The surface this antibody Fv covers has two sides to its chemistry: an acidic patch near the target's N-terminus, and the lysine-rich end of a helix with the loop that follows it. Our target is a PEP-utilising enzyme C-terminal domain-containing protein.

Target sequence: MVKLMIPFARTPDEGRRVIAIMNEMGLVQGQNDLEIYAMCEIPSNVIFADEFLKIFDGYSIGSNDLTQLTLGVDRDSTLVAHIFDERNDAVKRMLKMAIDACKKEGKYIGICGQAPSDYPEITEFLVENGISSISLNPDSVLKMRQVVVELEKRLV

Starting design: VH: EVQLVQSGAEVKKPGSSVKVSCKASGGTFSRYVHSWVRQAPGQGLEWMGGIRLSFGTINYAQKFQGRVTITADESTSTAYMELSSLRSEDTAVYYCARHRPSAVYDSISWGQGTLVTVSS VL: NFMLTQPHSVSESPGKTVTISCTRSSGSDGSSYVYWYQQRPGSAPTTVIYRDDKRPSGVPDRFSGSIDSSSNSASLTISGLKTEDEADYYCQSRDWKKDVYVFGGGTKLTVL

Structure prediction before any mutation:
């Protein structure tokens, strides 16, 4: 079973356009049980979760990017790297909001990356709030970043 | 097309157990919530519990906690409901139902029902 | 868990409009979308409304669903009533925090 993940879908309209192009390519959401997920890595994914979840079958949290963009910091910048903290209360609030939105819809929410293994506090928080899975790079997940680049070329 | 096919009617004595099966066709079995809903003669629909393998969750209605066991076999795409310590008031039609929210399709499919009669 | 309360029965003439209410008990903030099922005698239920107000393929547009958040209620409205609409109707919601399902007691619709 292959799950397709769409990174950096910034608006619901952008998400719908990606889905439409995938349909034209023969990757039809729901056909042969195909599920298409969005990465939850931009604050708009959390704020508009109800609208995104009308489009996508679930979320995969990109905790590094979500932290960086929620706190307005680049973790690799020597000037502000000390502010980057995936345990920050604002980041936890974002995580809970995304999890609750998926739970309300009955849709999958997982997390990929190092934060759960690096911070047991984060794993405990995610489990307490009902995350569907915690995974460090499931082999069954294809990242669609190149597909998004190609789609942006076509959408000009 | 989703099809849910349940095992046949059963007649049971009080104090015994019954296990009803529900074979699903179409879709990825583990991604669906597989629920059991019963209906006693002349009565309404009553949710008993459900299982979703992809989430690793099994939930039971409080009324049936301790008497109902819901399991599933992904290799045969079959959900099971076992109700123990049967009483005459457990006489009912037992339905399986399944649901998977998605952006394209989000409705519930129902099995044909299994009549379980509990009598001495 | 919360409870869902429906009128026991409603009746109306062919061609008219009927509304069946579904009221959630107070004190629960975990309620999710409302679904509506039609059940004819001797048959399994079928879905007529999902996610508050959406119709599955094949359900006539004279069936509609709505939500009134101020009264914690949902409604199924059937316009242009036909004799084949005579059935039992159930609302259902999910406590999304506990992941359990709750059915209303059902409403018998009689078309006179």
């Amino acid at each position: 079973m292959v799950k397709l993940m769409i990174p950096f879908a910034r608006t619901p309209d952008e998400g719908r356009r990606v889905i439409a192009i995938m349909n034209e390519m023969g990757l039809v959401q729901g056909q042969n049980d195909l599920e298409i997920y969005a990465m939850c890595e931009i604050p708009s994914n959390v704020i508009f979760a109800d609208e995104f979840l009308k489009i996508f079958d679930g979320y995969s949290i990109g905790s590094n990017d979500l932290t960086q963009l929620t706190l307005g910091v680049d973790r690799d910048s020597t000037l502000v790297a000390h502010i980057f903290d995936e345990r920050n209360d604002a980041v936890k609030r974002m995580l809970k909001m995304a999890i609750d939105a998926c739970k309300k819809e009955g849709k999958y929410i997982g997390i990929c990356g190092q934060a759960p293994s690096d911070y047991p506090e984060i794993t405990e928080f995610l489990v307490e709030n009902g995350i569907s899975s915690i995974s460090l790079n499931p082999d069954s997940v294809l990242k669609m970043r190149q597909v998004v680049v190609e789609l942006e070329k076509r959408l000009v | 097309e989703v099809q849910l096919v349940q095992s046949g009617a059963e007649v049971k004595k009080p104090g015994s157990s019954v296990k009803v099966s529900c074979k699903a066709s179409g879709g990825t079995f583990s991604r669906y919530v597989h629920s059991w809903v019963r209906q006693a003669p002349g009565q309404g629909l009553e949710w008993m519990g459900g299982i979703r393998l992809s989430f690793g969750t099994i939930n039971y209605a409080q009324k049936f906690q301790g008497r109902v066991t819901i399991t599933a076999d992904e290799s045969t795409s079959t959900a099971y409901m076992e109700l123990s310590s049967l009483r005459s008031e457990d006489t009912a039609v037992y339905y399986c139902a399944r649901h998977r929210p998605s952006a394209v399709y989000d409705s519930i499919s129902w099995g044909q029902g299994t009549l379980v009669t509990v009598s001495s | 868990n919360f409870m869902l309360t429906q009128p026991h029965s409603v009746s109306e003439s062919p061609g008219k409009t009927v509304t069946i209410s579904c009221t959630r008990s107070s004190g629960s903030d975990g309620s999710s979308y409302v679904y509506w099922y039609q059940q004819r005698p001797g048959s399994a239920p079928t879905t007529v409304i999902y996610r508050d107000d959406k119709r599955p393929s094949g359900v006539p547009d004279r069936f509609s669903g709505s939500i009134d958040s101020s009264s914690n209620s949902a409604s199924l409205t059937i316009s242009g009533l036909k004799t084949e609409d005579e059935a039992d109707y159930y609302c259902q919601s999910r406590d999304w925090k506990k992941d359990v399902y709750v059915f209303g007691g059902g409403t018998k619709l009689t078309v006179l």

Every structure and outcome here is a computed prediction, untested by experiment. Binder residues carry HC or LC, for heavy or light chain, and unprefixed residues are the target's. Numbering runs sequentially along each chain. Each round tries replacements on the baseline, the best design so far.

## Round 1

We begin with HC T28H and HC F55H. The threonine rests on M1 and hydrogen-bonds to D33, while the phenylalanine lies against K107, Y108 and S132.

Probably, this pair leaves the binder holding on far less tightly, so we keep the starting design. No reliable pose emerges. Polar histidine may be a poor substitute for a phenyl ring against Y108, though either replacement could be responsible.

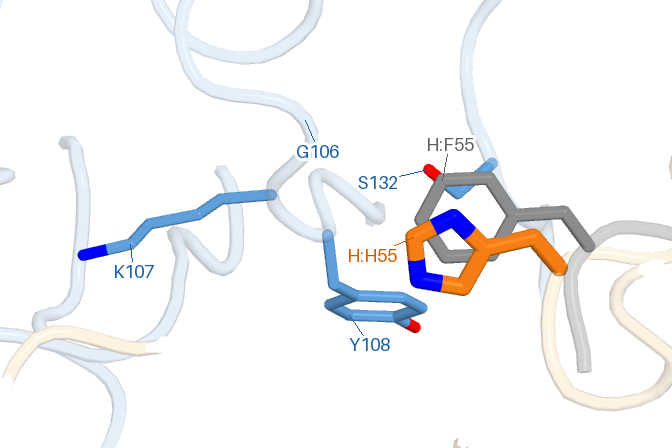
HC F55H beside G106, K107, Y108 and S132, with the old side chain gray, the new one orange and target residues blue. Each close-up shows one of several predicted models, with close polar atoms joined by dashes; the discussion ignores those that don't recur across predictions.

## Round 2

Next come LC S32Y and LC Y33F. The serine grazes K104, and the original tyrosine leans on E105 and hydrogen-bonds to it.

Carrying these, the modelled complex appears far less stable than the baseline, and its pose is uncertain. Phenylalanine lacks the hydroxyl for that bond, and the new tyrosine may crowd the helix.

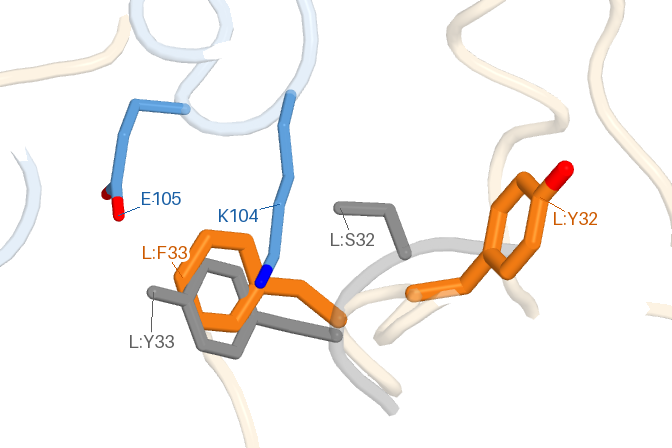
LC Y33F and LC S32Y beside K104 and E105.

## Round 3

Now take HC T28G and HC R31S. Both old residues touch M1 and hydrogen-bond to D33, and the arginine forms a salt bridge with E35.

Here is the call: predicted binding is up, and both replacements enter the baseline. The backbones of HC F29, HC S30 and HC S31 now all hydrogen-bond to D33, as does the new hydroxyl. HC R52 gains a salt bridge to E35, while HC R100 loses its bridges to both acids. Smaller residues plausibly let the loop curl around D33.

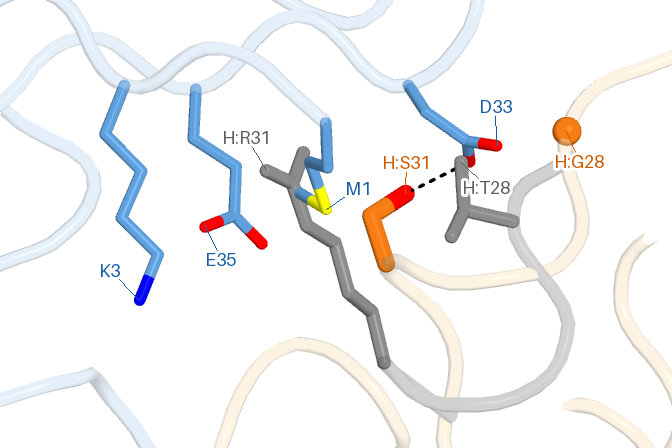
HC R31S and HC T28G beside M1, K3, D33 and E35.

## Round 4

We try HC S54R with LC S32Y. HC S54 touches M1 and hydrogen-bonds to K3 and E35, while LC S32 now bonds to the backbone of K104.

The prediction is a far looser grip, with no dependable pose. Both sites trade a small hydrogen-bonding residue for a bulky one, so crowding is a reasonable guess.

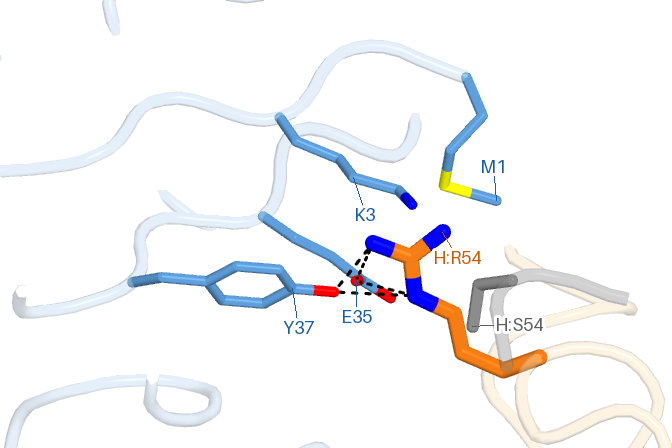
HC S54R beside M1, K3, E35 and Y37.

## Round 5

Consider HC S31R, HC V33L and HC R100Y. The serine holds D33, the valine makes no lasting contact, and HC R100 reaches D57 and the backbone of L34.

With these three, the computed complex looks less stable than the baseline. HC R31 forms a salt bridge with D33 and HC Y100 bonds to E35, but the loop's backbone bonds to D33 vanish, along with the HC R52 bridge. The new contacts apparently cannot repay that loss.

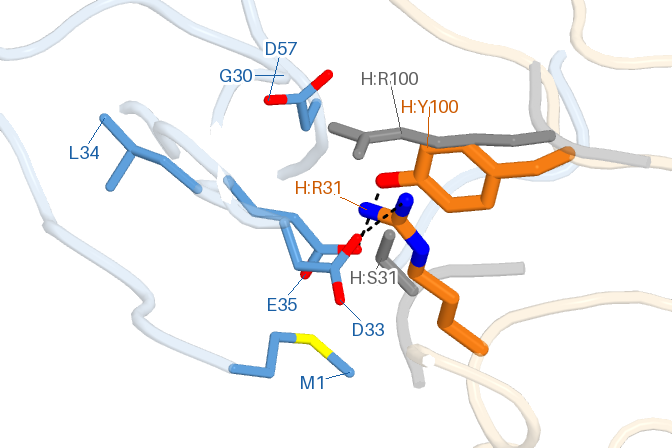
HC S31R and HC R100Y beside M1, D33, L34, E35 and D57.

## Round 6

This round pairs HC S31H with HC P101R. The serine sits against D33 and E35, and the proline against G106.

The call this time: expected binding is down. HC H31 bonds to E35 and HC R101 forms a salt bridge with E105, yet the backbone bonds to D33 disappear again. That shared loss suggests the loop needs a small residue at HC 31.

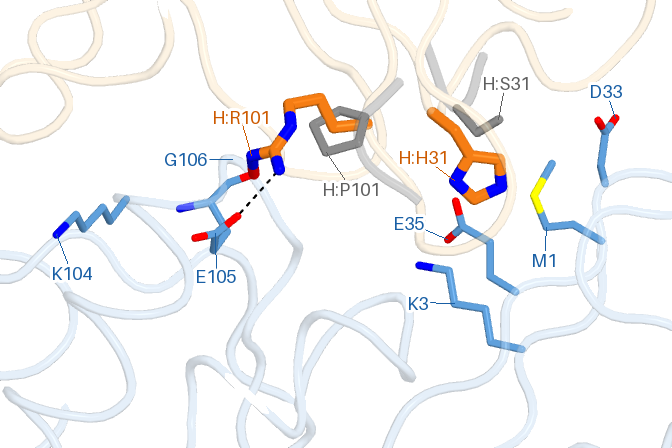
HC S31H and HC P101R beside D33, E35, E105 and G106.

## Round 7

Now for HC S102T, LC S32G and LC R94K. HC S102 skims D57 and K107. LC S32 hydrogen-bonds to the backbone of K104, and LC R94 to those of K103 and K104.

We can expect the binder to hold less tightly. The threonine changes little, the glycine loses contact, and the lysine only brushes K103. Lysine probably cannot copy arginine's several hydrogen bonds. The backbone bonds from HC 29–31 to D33 also go, for no evident reason.

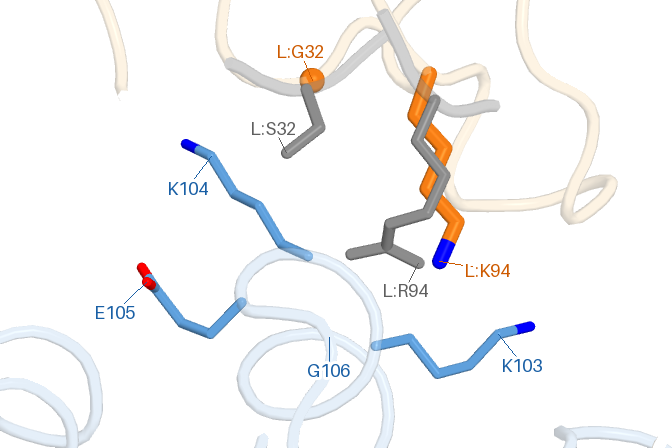
LC R94K and LC S32G beside K103, K104, E105 and G106.

## Round 8

Next are HC V33L, HC P101E and LC S32T. The valine has no steady partner, the proline rests on G106, and the serine bonds to K104.

Carrying these, the predicted complex appears more stable, and all three join the baseline. LC T32 nestles against K104, HC S30 settles onto D33, and HC E101 lightly touches E105 through K107. HC E74 no longer sits near the like-charged D33, although the HC R52 bridge is lost. Better packing and less repulsion may explain the gain, but no single replacement can claim it.

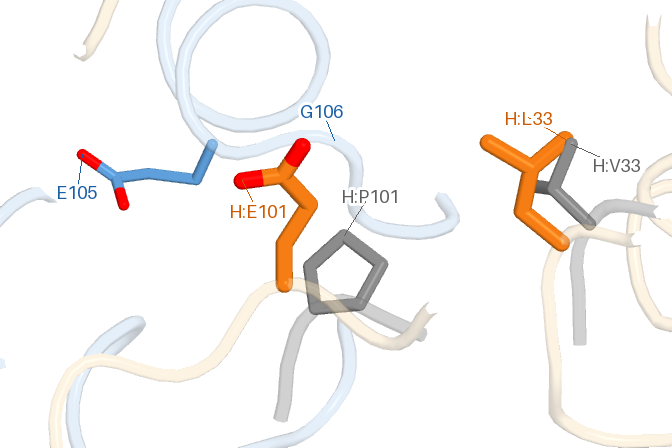
HC P101E and HC V33L, shown with E105 and G106.

## Round 9

We turn to HC R52Q and HC S54M. The arginine bonds to the backbone of G106, and the serine to K3 and E35.

Our call: predicted binding is sharply down, with no trustworthy pose. Methionine brings bulk without a hydroxyl, and glutamine removes a positive charge near E35. Either could matter.

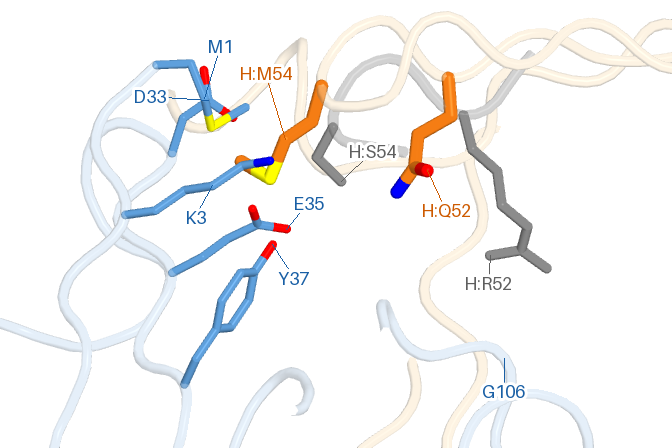
HC S54M and HC R52Q, laid onto the earlier design's pose, beside K3, E35 and G106.

## Round 10

What about HC I58L and HC H99Y? Neither old residue keeps contact with the target.

Probably, they leave the modelled binder attached less tightly. The new residues make no steady contact either, but HC E74 approaches D33, HC E101 approaches E105, and HC S30 loses its packing on D33. The cost may be indirect, with acids nudged toward acids.

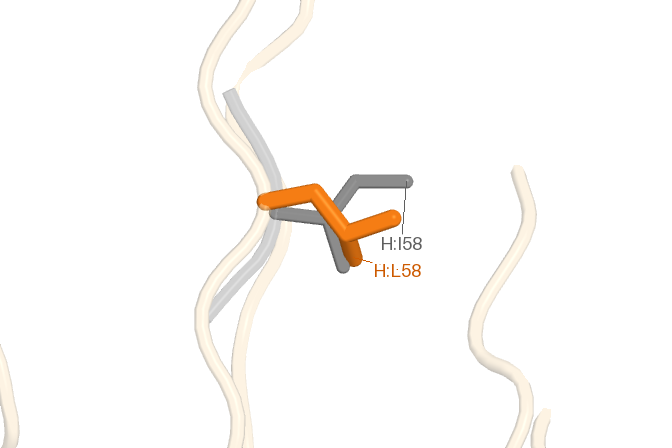
HC I58L, with no target residue close enough to draw.

## Round 11

Here we combine HC S54Y, LC R51Y and LC R94E. The serine bonds to K3 and E35, LC R51 pairs with E105, and LC R94 holds the backbones of K103 and K104.

So altered, the computed complex appears far less stable than the baseline, and no pose is convincing. Glutamate cannot donate arginine's hydrogen bonds, but with three polar contacts changed together, we cannot apportion blame.

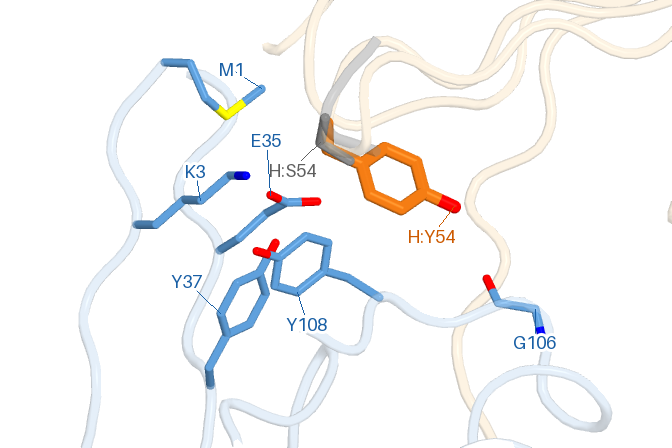
HC S54Y, laid onto the earlier design's pose, beside M1, K3, E35 and Y37.

## Round 12

Next come HC G28N and HC F29K. The glycine hardly meets D33, while the phenylalanine bonds to it through its backbone.

Here is the call: expected binding is steeply down. HC N28 finds G30, but HC K29 only grazes D33, and HC S31 lets go of that acid. Loop shape seems to count for more here than an added opposite charge.

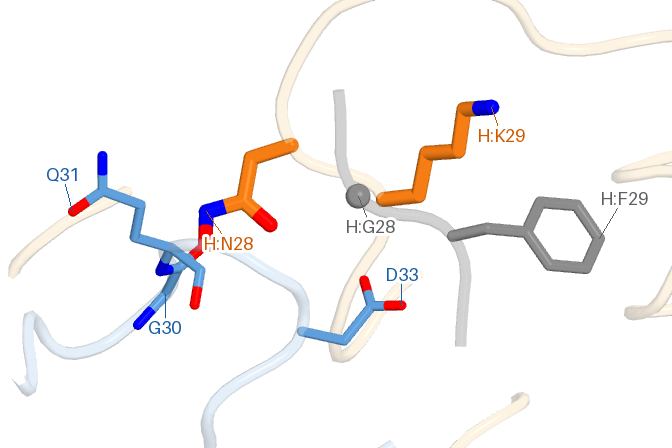
HC G28N and HC F29K beside G30, Q31 and D33.

## Round 13

Now take HC H99Y and HC E101R. The histidine has no regular contact, and the glutamate brushes E105, G106 and K107.

The binder is predicted to hold more tightly, and both replacements enter the baseline. HC R101 forms a salt bridge with E105, bonds to its backbone, and lies against K107 despite their like charges. HC R100 trades D57 for G30, while HC Y99 stays out of steady contact. Pairing with E105 is the likely gain. Still, both new residues appeared in earlier losing rounds, so context seems to matter: unlike round 6, this one preserves the hold on D33.

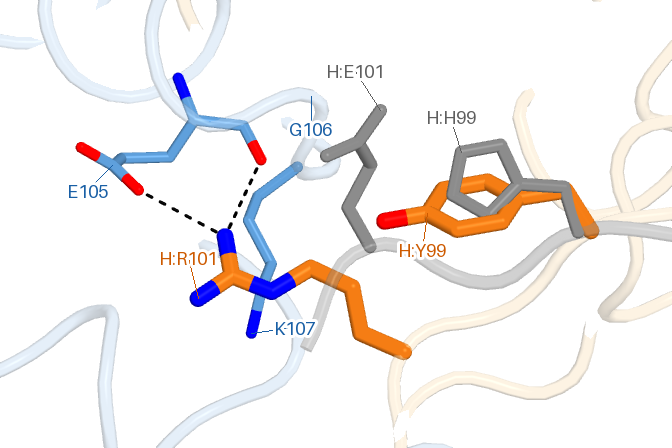
HC E101R and HC H99Y, shown with E105, G106 and K107.

## Round 14

We try HC S54Y with HC R101S. The serine bonds to K3 and E35, and the arginine engages E105 and K107.

Carrying this pair, the modelled complex appears far less stable than the baseline, with no credible pose. Serine is probably too short to reach E105, and tyrosine may not fit beside E35.

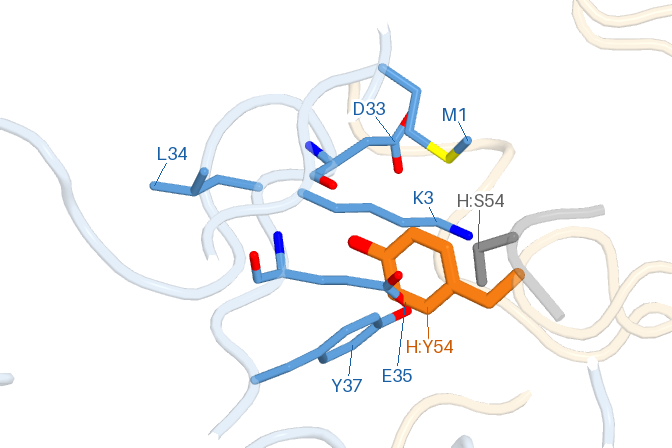
HC S54Y, laid onto the earlier design's pose, beside K3, D33, E35 and Y37.

## Round 15

Consider HC G28E, HC S31M and HC R100Y. The glycine skims D33, the serine hydrogen-bonds to it, and the arginine holds G30.

The call: predicted binding is far down. The pose shifts. HC Y100 bonds to E35, and HC M31 touches D33 and E35 without hydrogen bonds. Losing those bonds likely hurts, and HC E28 brings a like charge to the edge of D33.

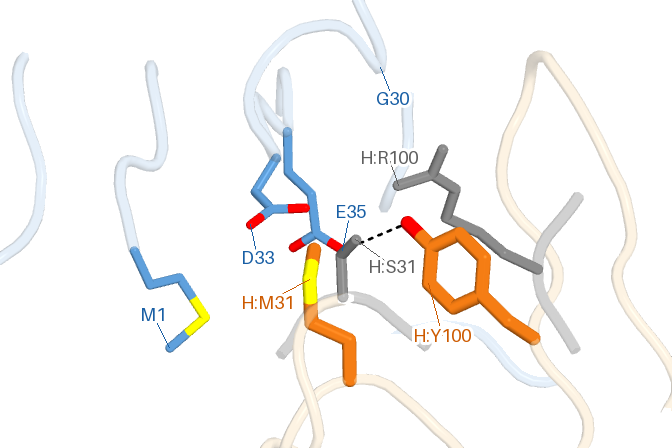
HC S31M and HC R100Y beside M1, G30, D33 and E35.

## Round 16

This round brings HC F29V and LC R94K. The phenylalanine's backbone bonds to D33, and the arginine bonds to the backbones of K103 and K104.

We can expect a far weaker hold. HC V29 loses steady contact, and LC K94 keeps only the K103 bond. Both sides of the interface seem to loosen at once.

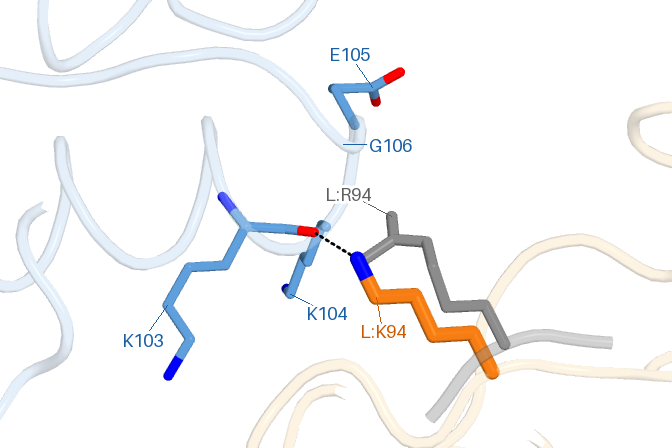
LC R94K beside K103, K104, E105 and G106.

## What this target wants

The best design is the one from round 13, predicted to bind far better than the start. It carries HC T28G, HC R31S, HC V33L, HC H99Y, HC P101R and LC S32T.

Final design: VH: EVQLVQSGAEVKKPGSSVKVSCKASGGGFSSYLHSWVRQAPGQGLEWMGGIRLSFGTINYAQKFQGRVTITADESTSTAYMELSSLRSEDTAVYYCARYRRSAVYDSISWGQGTLVTVSS VL: NFMLTQPHSVSESPGKTVTISCTRSSGSDGSTYVYWYQQRPGSAPTTVIYRDDKRPSGVPDRFSGSIDSSSNSASLTISGLKTEDEADYYCQSRDWKKDVYVFGGGTKLTVL

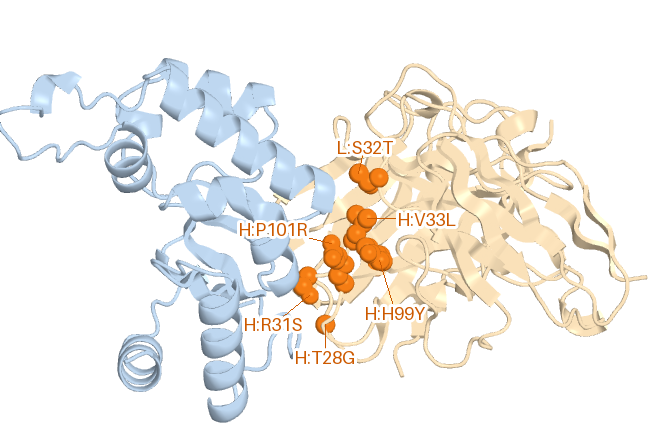
The whole final complex, with the target pale blue, the binder pale orange and side chains that differ from the start as orange spheres.

Because replacements always came in groups, each preference is an inference. At the acidic patch, the predictions favor a loop whose backbone cradles D33, with glycine at HC 28, phenylalanine at HC 29 and small serines at HC 30 and HC 31. E35 is met by the charge of HC R52 and the hydroxyl of HC S54.

Around the helix end, they favor HC R101 and LC Y33 for E105, and arginine over lysine at LC 94 for the backbones of K103 and K104. Aromatic rings supply the packing: HC F55 on G106 through Y108, and LC W96 on D100, K103 and K104.

The predictions argue against enlarging HC 31 or HC 54, against tyrosine at LC 32, and against gaining a salt bridge at the cost of the backbone bonds to D33.